# Nanobody swaps against an actinomycete L-rhamnose mutarotase

Target, L-rhamnose mutarotase from Actinomycetes (possibly a single domain): MQIVALYTRLRPGQELEYEKAHRVVPAEIADDLRARGVSEWRIFRRGVHLFHVVHVDDYRAFAAGPATNATAEGWGAVMEQFLEIQNDMDDPDRNLLGQVWALTENGQ

Starting binder, a 123-residue nanobody: QVQLVESGGGLVQAGGSLRLSCAASGAKRPFILFTWFRQAPGKEREFVAAVLGDSSFTTYLPSVKGRFTISRDNAKNTVYLQMSSLKPEDTAVYYCGGYTSGRRGRIENPDYWGQGTQVTVSS

A model of the two together, with the target as the first chain:
């Protein structure tokens, strides 16, 4: 189980359309993420900047693994219309944010 | 040999409607994704709309949202673009794009392009 943070960036003017596309994501996308070991995925926006917090069993295995359905397989390509900086599953470290600090139940 | 053939373009007055079709021949299975792009003289090719899988997820260039509707028929491996409330700035050659794999992740780089169909909107 890993918690990873990612940065992506919207093309200017795409903020509202991106939010609309994510108000209800197709069930096939959610099913694919769960099948590939993702338990939580949250996206936070400030202006064009997107910050993702992902709970996943193994981030690199997730990034390397195949999509489980046709909708999920094509999702990244259509998200490109919103994104100036996008996740790249062939370079999964590109957009990773370094953890600076963590407070957990058991300490620091 | 996979080919994409667009049809349905033409001359129409502002406010009018056209329905574009793009049929994929030679494909052994439905494309993962279809897109429409357009290119006006002297401008770069511009994304217009996309439709994923066999689901209803679609996305549009903001300037055409509400006026254009993309749809697909997987049994025919065909994508459509219903255009209404056409404006002179919609004048362009319209191209369909077909995608056999999402692994590449680049919407501007379909595996197959059609040859294009001219849409001309007069005032």
């Amino acid at each position: 189980m890993q918690i990873v943070a990612l940065y992506t960036r919207l093309r200017p003017g795409q903020e509202l359309e991106y939010e609309k596309a994510h108000r209800v994501v197709p069930a096939e996308i959610a099913d694919d993420l769960r099948a590939r070991g993702v338990s939580e995925w949250r996206i936070f926006r400030r202006g064009v900047h997107l910050f993702h917090v992902v709970h996943v069993d193994d981030y690199r295995a997730f990034a390397a693994g195949p999509a489980t359905n046709a909708t999920a397989e094509g999702w990244g390509a259509v998200m490109e219309q919103f994104l100036e900086i996008q996740n790249d599953m062939d370079d999964p470290d590109r957009n990773l944010l370094g953890q600076v600090w963590a407070l957990t139940e058991n300490g620091q | 040999q996979v080919q994409l053939v667009e049809s349905g373009g033409g001359l129409v007055q502002a406010g009018g409607s056209l329905r574009l079709s793009c049929a994929a021949s030679g494909a052994k299975r439905p494309f993962i994704l279809f897109t429409w792009f357009r290119q006006a003289p002297g401008k770069e090719r511009e994304f217009v709309a996309a439709v994923l899988g066999d689901s209803s997820f679609t996305t549009y260039l903001p300037s055409v949202k509400g006026r254009f509707t993309i749809s697909r028929d997987n049994a025919k491996n065909t994508v459509y673009l219903q255009m209404s409330s056409l404006k002179p700035e919609d004048t362009a050659v319209y191209y369909c794009g077909g995608y056999t794999s999402g692994r590449r992740g680049r919407i501007e780089n379909p595996d197959y392009w059609g040859q294009g169909t001219q849409v001309t909107v007069s005032s």

The site was mostly helical. It centered on the target's Ala70–Phe82 stretch, with hydrophobic Trp75, Val78 and Met79 amid polar Glu73, Glu80 and Gln81, and extended to residues including Glu17, Ala21, Pro26 and Asp90. Every structure and outcome here was computed, and none was measured. Numbering is sequential along each chain, and all swaps were made in the binder.

## 1. Ile32Leu/Gly102Leu

From what the model says, Ile32Leu/Gly102Leu likely diminished binding greatly. In the starting design, Ile32 of CDR1 lay against the target's Glu73, which Gly102 of CDR3 only grazed. The variant could not be placed reliably. Reshaping one side chain and adding another may have crowded this part of the helix.

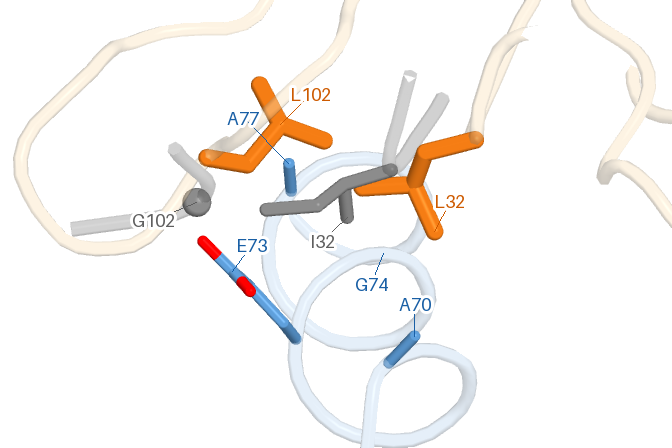
Ile32Leu/Gly102Leu by the target's Ala70, Glu73, Gly74 and Ala77, with old side chains gray, new ones orange and target residues blue. Dashes in these pictures mark polar contacts in a single prediction; only those that persist from model to model count as bonds in the text.

## 2. Phe57Arg/Arg103Glu

Swapped into the running best, Phe57Arg/Arg103Glu was predicted to impair binding severely. Phe57 of CDR2 had nestled among the target's Ala21, Pro26, Trp75, Val78 and Met79, while Arg103 of CDR3 brushed Ala63–Gly65 and Asp90. No dependable pose emerged. A charge in that hydrophobic patch and an acid near Asp90 could each have been costly.

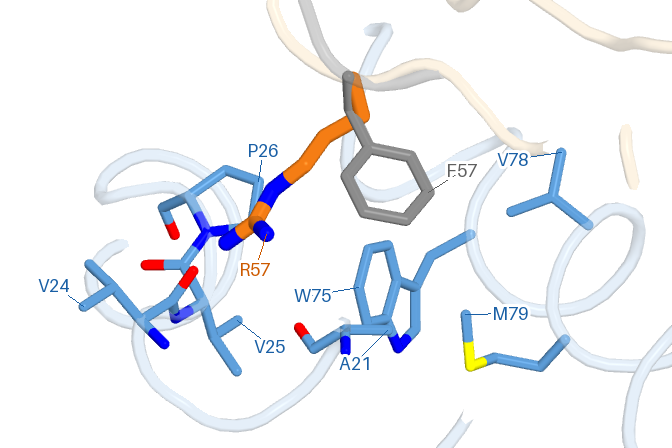
Phe57Arg laid onto the earlier pose, with the target's Ala21, Pro26, Trp75, Val78 and Met79.

## 3. Ile32Thr/Phe57Trp

Given Ile32Thr/Phe57Trp, the model expected much poorer binding. It found no convincing complex. Threonine offered less hydrophobic surface to the target's Glu73, and tryptophan, though aromatic, may have been too large for the spot beside the target's Trp75 and Met79.

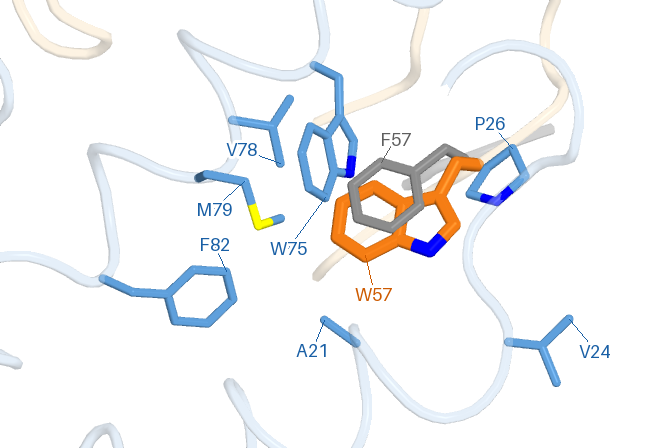
Phe57Trp among the target's Ala21, Pro26, Trp75, Val78 and Met79.

## 4. Phe57Met/Thr59Lys

In the Phe57Met/Thr59Lys variant, the predicted interaction was greatly weakened. The pose became uncertain. Methionine kept position 57 hydrophobic but lacked a flat, rigid ring, and lysine brought a charge to CDR2 where Thr59 had skimmed the target's Val78 and Phe82. Either might have disturbed the hydrophobic fit.

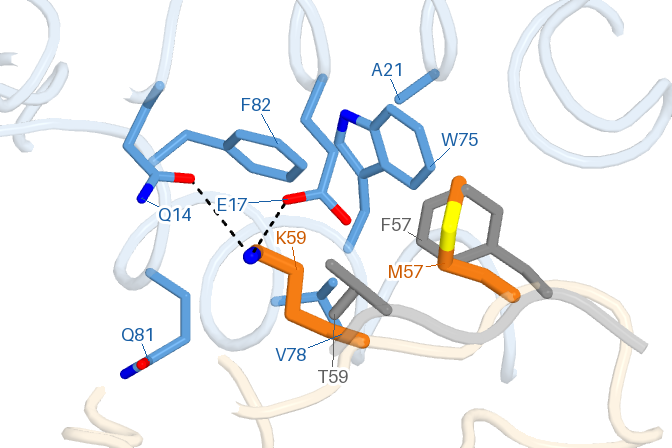
Phe57Met/Thr59Lys near the target's Glu17, Ala21, Trp75, Val78 and Phe82.

## 5. Ile32Lys/Ile107Leu

According to the model, Ile32Lys/Ile107Leu likely reduced binding sharply. Ile107 of CDR3 had rested on the target's Ala77, Val78, Glu80 and Gln81, with a backbone hydrogen bond to Glu80. Lysine at 32 might have paired with the target's Glu73, but the variant had no trustworthy pose in which to check.

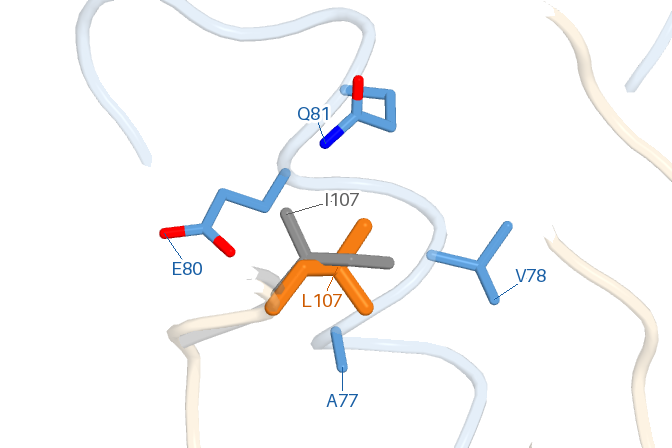
Ile107Leu beside the target's Ala77, Val78, Glu80 and Gln81.

## 6. Asp54Lys/Ile107Leu

Introduced into the running best, Asp54Lys/Ile107Leu boosted predicted binding. Leu107 kept the backbone hydrogen bond to the target's Glu80 and lay against Ala77, Val78 and Gln81. In CDR2, Asp54 had made no lasting contact, and Lys54 just reached the target's Thr71. The charge reversal may have suited this acidic site, though neither swap was tested alone.

Both were carried forward in the new running best. Leucine's presence here also pointed to Ile32Lys as the likelier problem in trial 5.

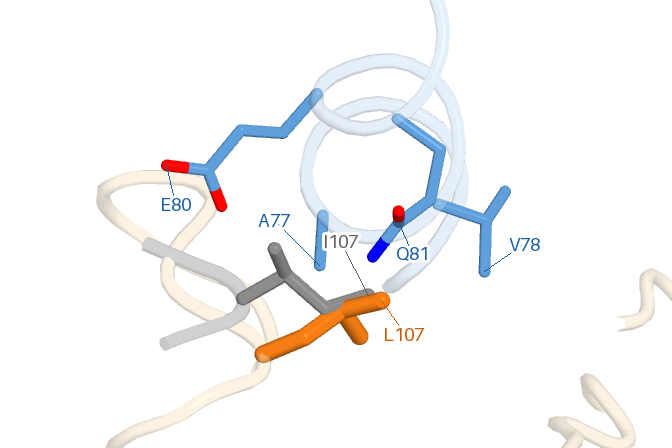
Ile107Leu with the target's Ala77, Val78, Glu80 and Gln81.

## 7. Phe31Leu/Ile32Val

With Phe31Leu/Ile32Val, the model expected diminished binding. Ile32 had spanned the target's Ala70 and Glu73, whereas the shorter valine reached only Ala70. Leu107 also slipped off the target's Gln81, although Thr59 picked it up. Position 31 of CDR1 had no stable target contact in either form, so any effect there was presumably indirect.

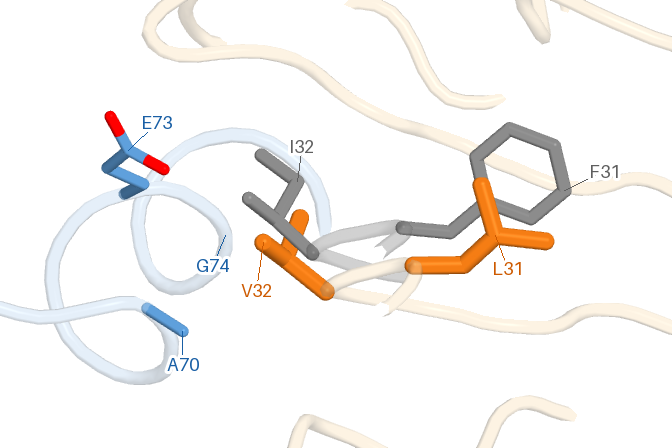
Phe31Leu/Ile32Val near the target's Ala70, Glu73 and Gly74.

## 8. Gly102Arg/Arg103Tyr

In the Gly102Arg/Arg103Tyr variant, the modelled interaction was far weaker. No reliable placement was found. Tyrosine could not reproduce the salt bridge from Arg103 to the target's Asp90. Gly102 had skirted the target's Glu73, Gly74 and Ala77, perhaps leaving no room for arginine, as with leucine in trial 1.

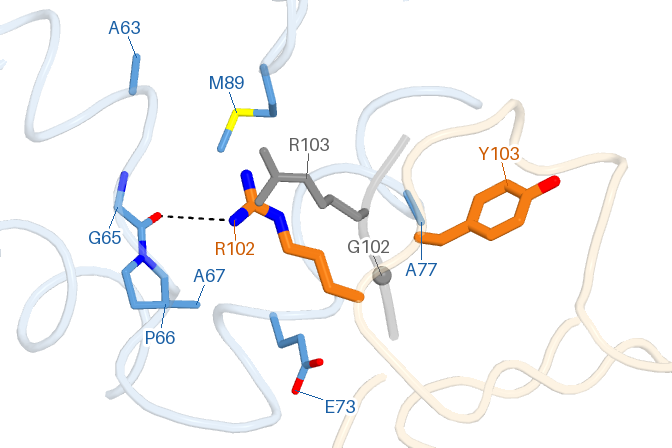
Gly102Arg/Arg103Tyr with the target's Ala63, Pro66, Glu73, Ala77 and Met89.

## 9. Gly105Glu/Leu107Ser

From what the model says, Gly105Glu/Leu107Ser likely diminished binding. Ser107 retained the backbone hydrogen bond to the target's Glu80 but gave up leucine's packing against Ala77, Val78 and Gln81. Glu105, also in CDR3, lost glycine's light contact with Ala77 and added an acid to a loop facing acids. The binder shifted, gaining some packing elsewhere but separating Phe57 from the target's Met79 and Arg104 from its Asp90.

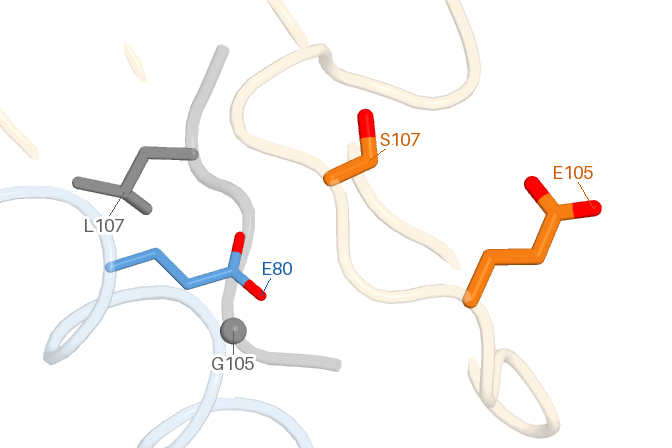
Gly105Glu/Leu107Ser by the target's Glu80, with the old binder laid onto the new pose.

## 10. Ile32Gln/Glu108Leu

Swapped into the running best, Ile32Gln/Glu108Leu was predicted to impair binding heavily. Locally the chemistry looked favorable: Gln32 kept the contacts with the target's Ala70 and Glu73 and hydrogen-bonded to Glu73, while Leu108 removed a CDR3 negative charge near the target's Glu80. However, Phe57 lost the target's Val78 and Met79, and Leu107 lost Val78. The loosened hydrophobic center probably outweighed the gains.

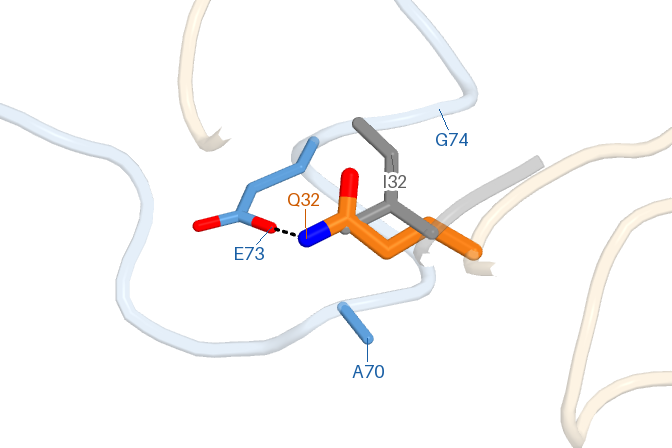
Ile32Gln beside the target's Ala70, Glu73 and Gly74.

## 11. Leu52His/Lys54Ser

Given Leu52His/Lys54Ser, the model expected greatly diminished binding. It could not settle on a pose. Leu52 of CDR2 had covered the target's Thr71, Gly74 and Trp75, a largely nonpolar surface that may have suited histidine poorly. Serine also removed the positive charge introduced in trial 6.

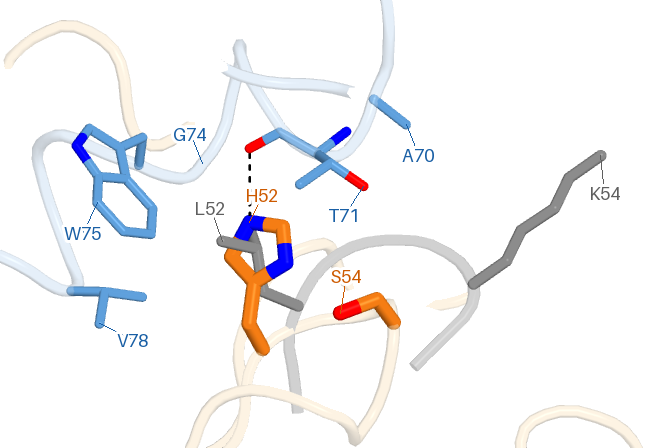
Leu52His/Lys54Ser by the target's Thr71, Gly74, Trp75 and Val78.

## 12. Gly105Phe/Leu107Val

In the Gly105Phe/Leu107Val variant, the predicted interaction was weakened. Phe105 added packing against the target's Gly74 and Ala77, and the Gly102 backbone gained a hydrogen bond to Glu73. Val107 still met Ala77 and Gln81 but lost both Val78 and the backbone hydrogen bond to Glu80. The additions apparently did not make up for that weaker hold.

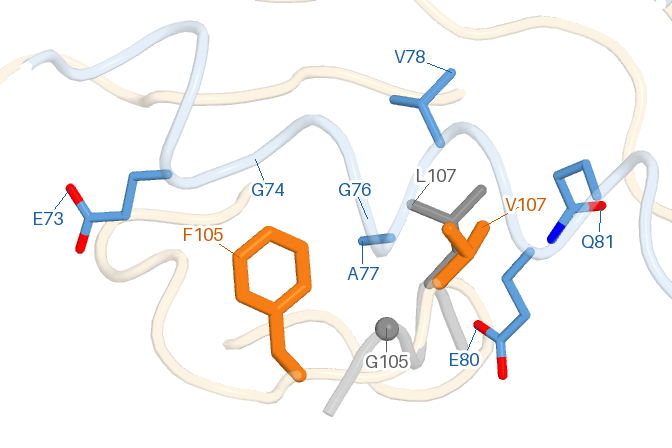
Gly105Phe/Leu107Val along the target's Gly74, Ala77, Val78, Glu80 and Gln81.

## 13. Arg29Asn/Arg103Tyr

By the model's estimate, Arg29Asn/Arg103Tyr likely had little effect on binding. The running best was kept. Position 29 of CDR1 lost a glancing contact with the target's Glu73, and position 103 lost its salt bridge to Asp90. New contacts from Lys65 to the target's Glu17 and from Gly102 to Glu73 may have compensated. The bridge thus seemed dispensable, making Gly102Arg the main suspect in trial 8.

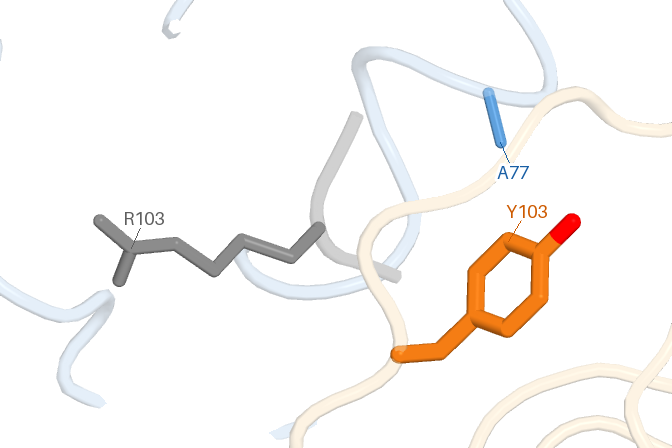
Arg103Tyr and the target's Ala77, with the old binder laid onto the new pose.

## 14. Ile32His/Arg104Ala

Applied to the running best, Ile32His/Arg104Ala impaired predicted binding. Like valine earlier, His32 held the target's Ala70 but let go of Glu73. In CDR3, Ala104 merely brushed Glu73 and could not replace arginine's salt bridge to the target's Asp90. Either loss could have accounted for the decline.

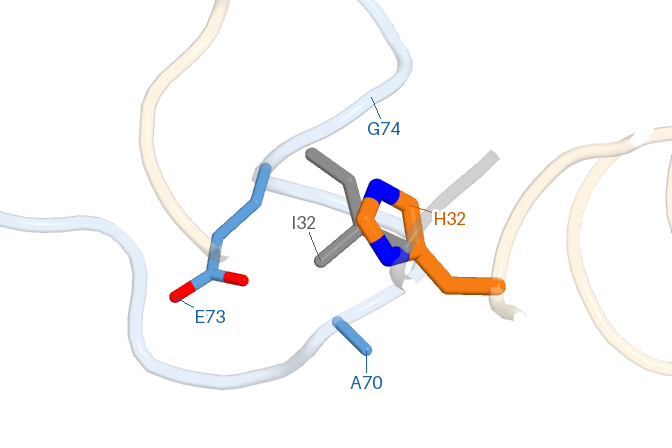
Ile32His near the target's Ala70, Glu73 and Gly74.

## 15. Leu33Lys/Ser56Thr

With Leu33Lys/Ser56Thr, the model expected far weaker binding. No credible complex formed. Leu33 of CDR1 had leaned on the target's Val78, an unlikely place for a charge. Ser56 of CDR2 had fitted against the target's Pro26 and Thr71 and hydrogen-bonded to Glu28 and Thr71, so even threonine's extra methyl may have been awkward.

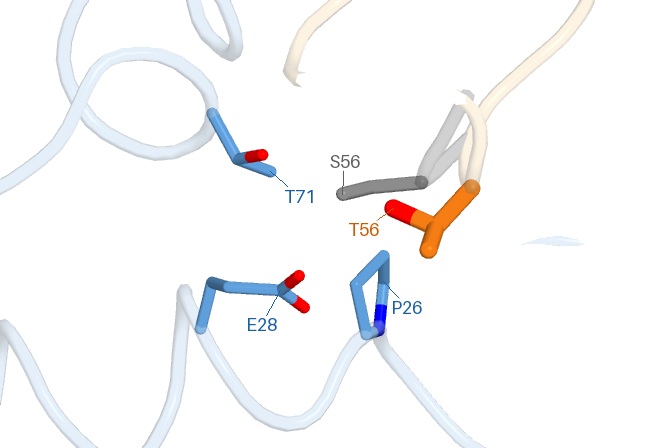
Ser56Thr laid onto the earlier pose, with the target's Pro26, Glu28 and Thr71.

## 16. Arg103Ala/Leu107Tyr

In the Arg103Ala/Leu107Tyr variant, the computed interaction was severely weakened. The binder's position was left unresolved. Since trial 13 had tolerated losing Arg103, tyrosine was the likelier cause: its ring may not have fitted leucine's place among the target's Ala77, Val78 and Gln81.

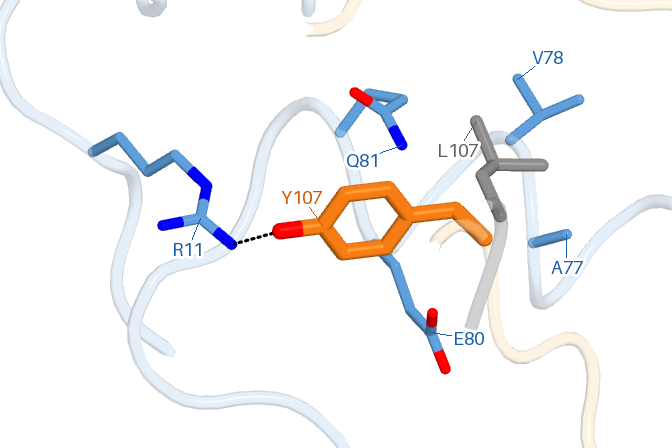
Leu107Tyr by the target's Ala77, Val78, Glu80 and Gln81.

## 17. Gly105Lys/Glu108Asn

From what the model says, Gly105Lys/Glu108Asn likely enhanced binding. Asn108 removed the negative charge near the target's Glu80 while staying polar. Where glycine had only grazed the target's Ala77, Lys105 also came lightly against Glu73 and Glu80, without forming a salt bridge. Gly102 gained a backbone hydrogen bond to Glu73, and Leu107 traded its Val78 contact for packing against Glu80. Better charge complementarity was a plausible explanation, with the credit undivided between the swaps. Both were carried forward.

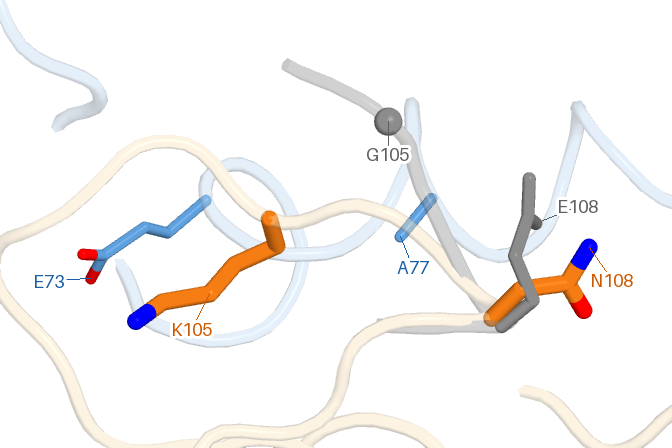
Gly105Lys/Glu108Asn by the target's Glu73 and Ala77, with the old binder laid onto the new pose.

## The best design

The best design overall carried Asp54Lys/Gly105Lys/Ile107Leu/Glu108Asn. It was predicted to bind far better than the start, and its interface was modelled with confidence.

Final sequence: QVQLVESGGGLVQAGGSLRLSCAASGAKRPFILFTWFRQAPGKEREFVAAVLGKSSFTTYLPSVKGRFTISRDNAKNTVYLQMSSLKPEDTAVYYCGGYTSGRRKRLNNPDYWGQGTQVTVSS

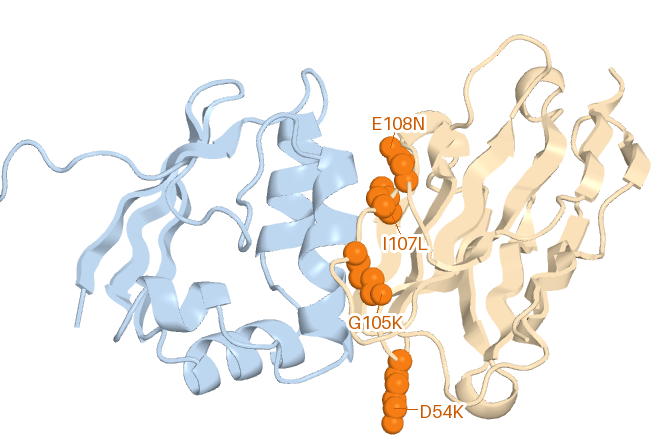
The whole final complex, with the target pale blue, the binder pale orange and side chains that differ from the start as orange spheres.

## What this target wants from a binder

The predictions favored a closely fitted hydrophobic center, though every swap came paired, so single-position preferences remain inferences. The binder's Phe57 covered the target's Ala21, Pro26, Trp75, Val78 and Met79, supported by Leu52 at Gly74 and Trp75, Leu33 at Val78, and Ile32 at Ala70 and Glu73. Position 107 suited leucine or isoleucine, with its backbone bonded to the target's Glu80.

Around that center, the predictions favored hydrogen-bond donors and positive charge facing the target's acids. In the final model, the binder's Ser56 bonded to Glu28 and Thr71, and its Ser101 and Gly102 to Glu73. Its Lys65, Arg104 and Arg106 formed salt bridges with Glu17, Asp90 and Glu80, respectively. Gains came with lysines at the lightly engaged positions 54 and 105 and a neutral, polar residue at 108.

The predictions argued against replacing Ile32 or Phe57, putting polar or charged groups at 33 or 52, adding bulk at Gly102, using small or aromatic residues at 107, and adding acids to CDR3.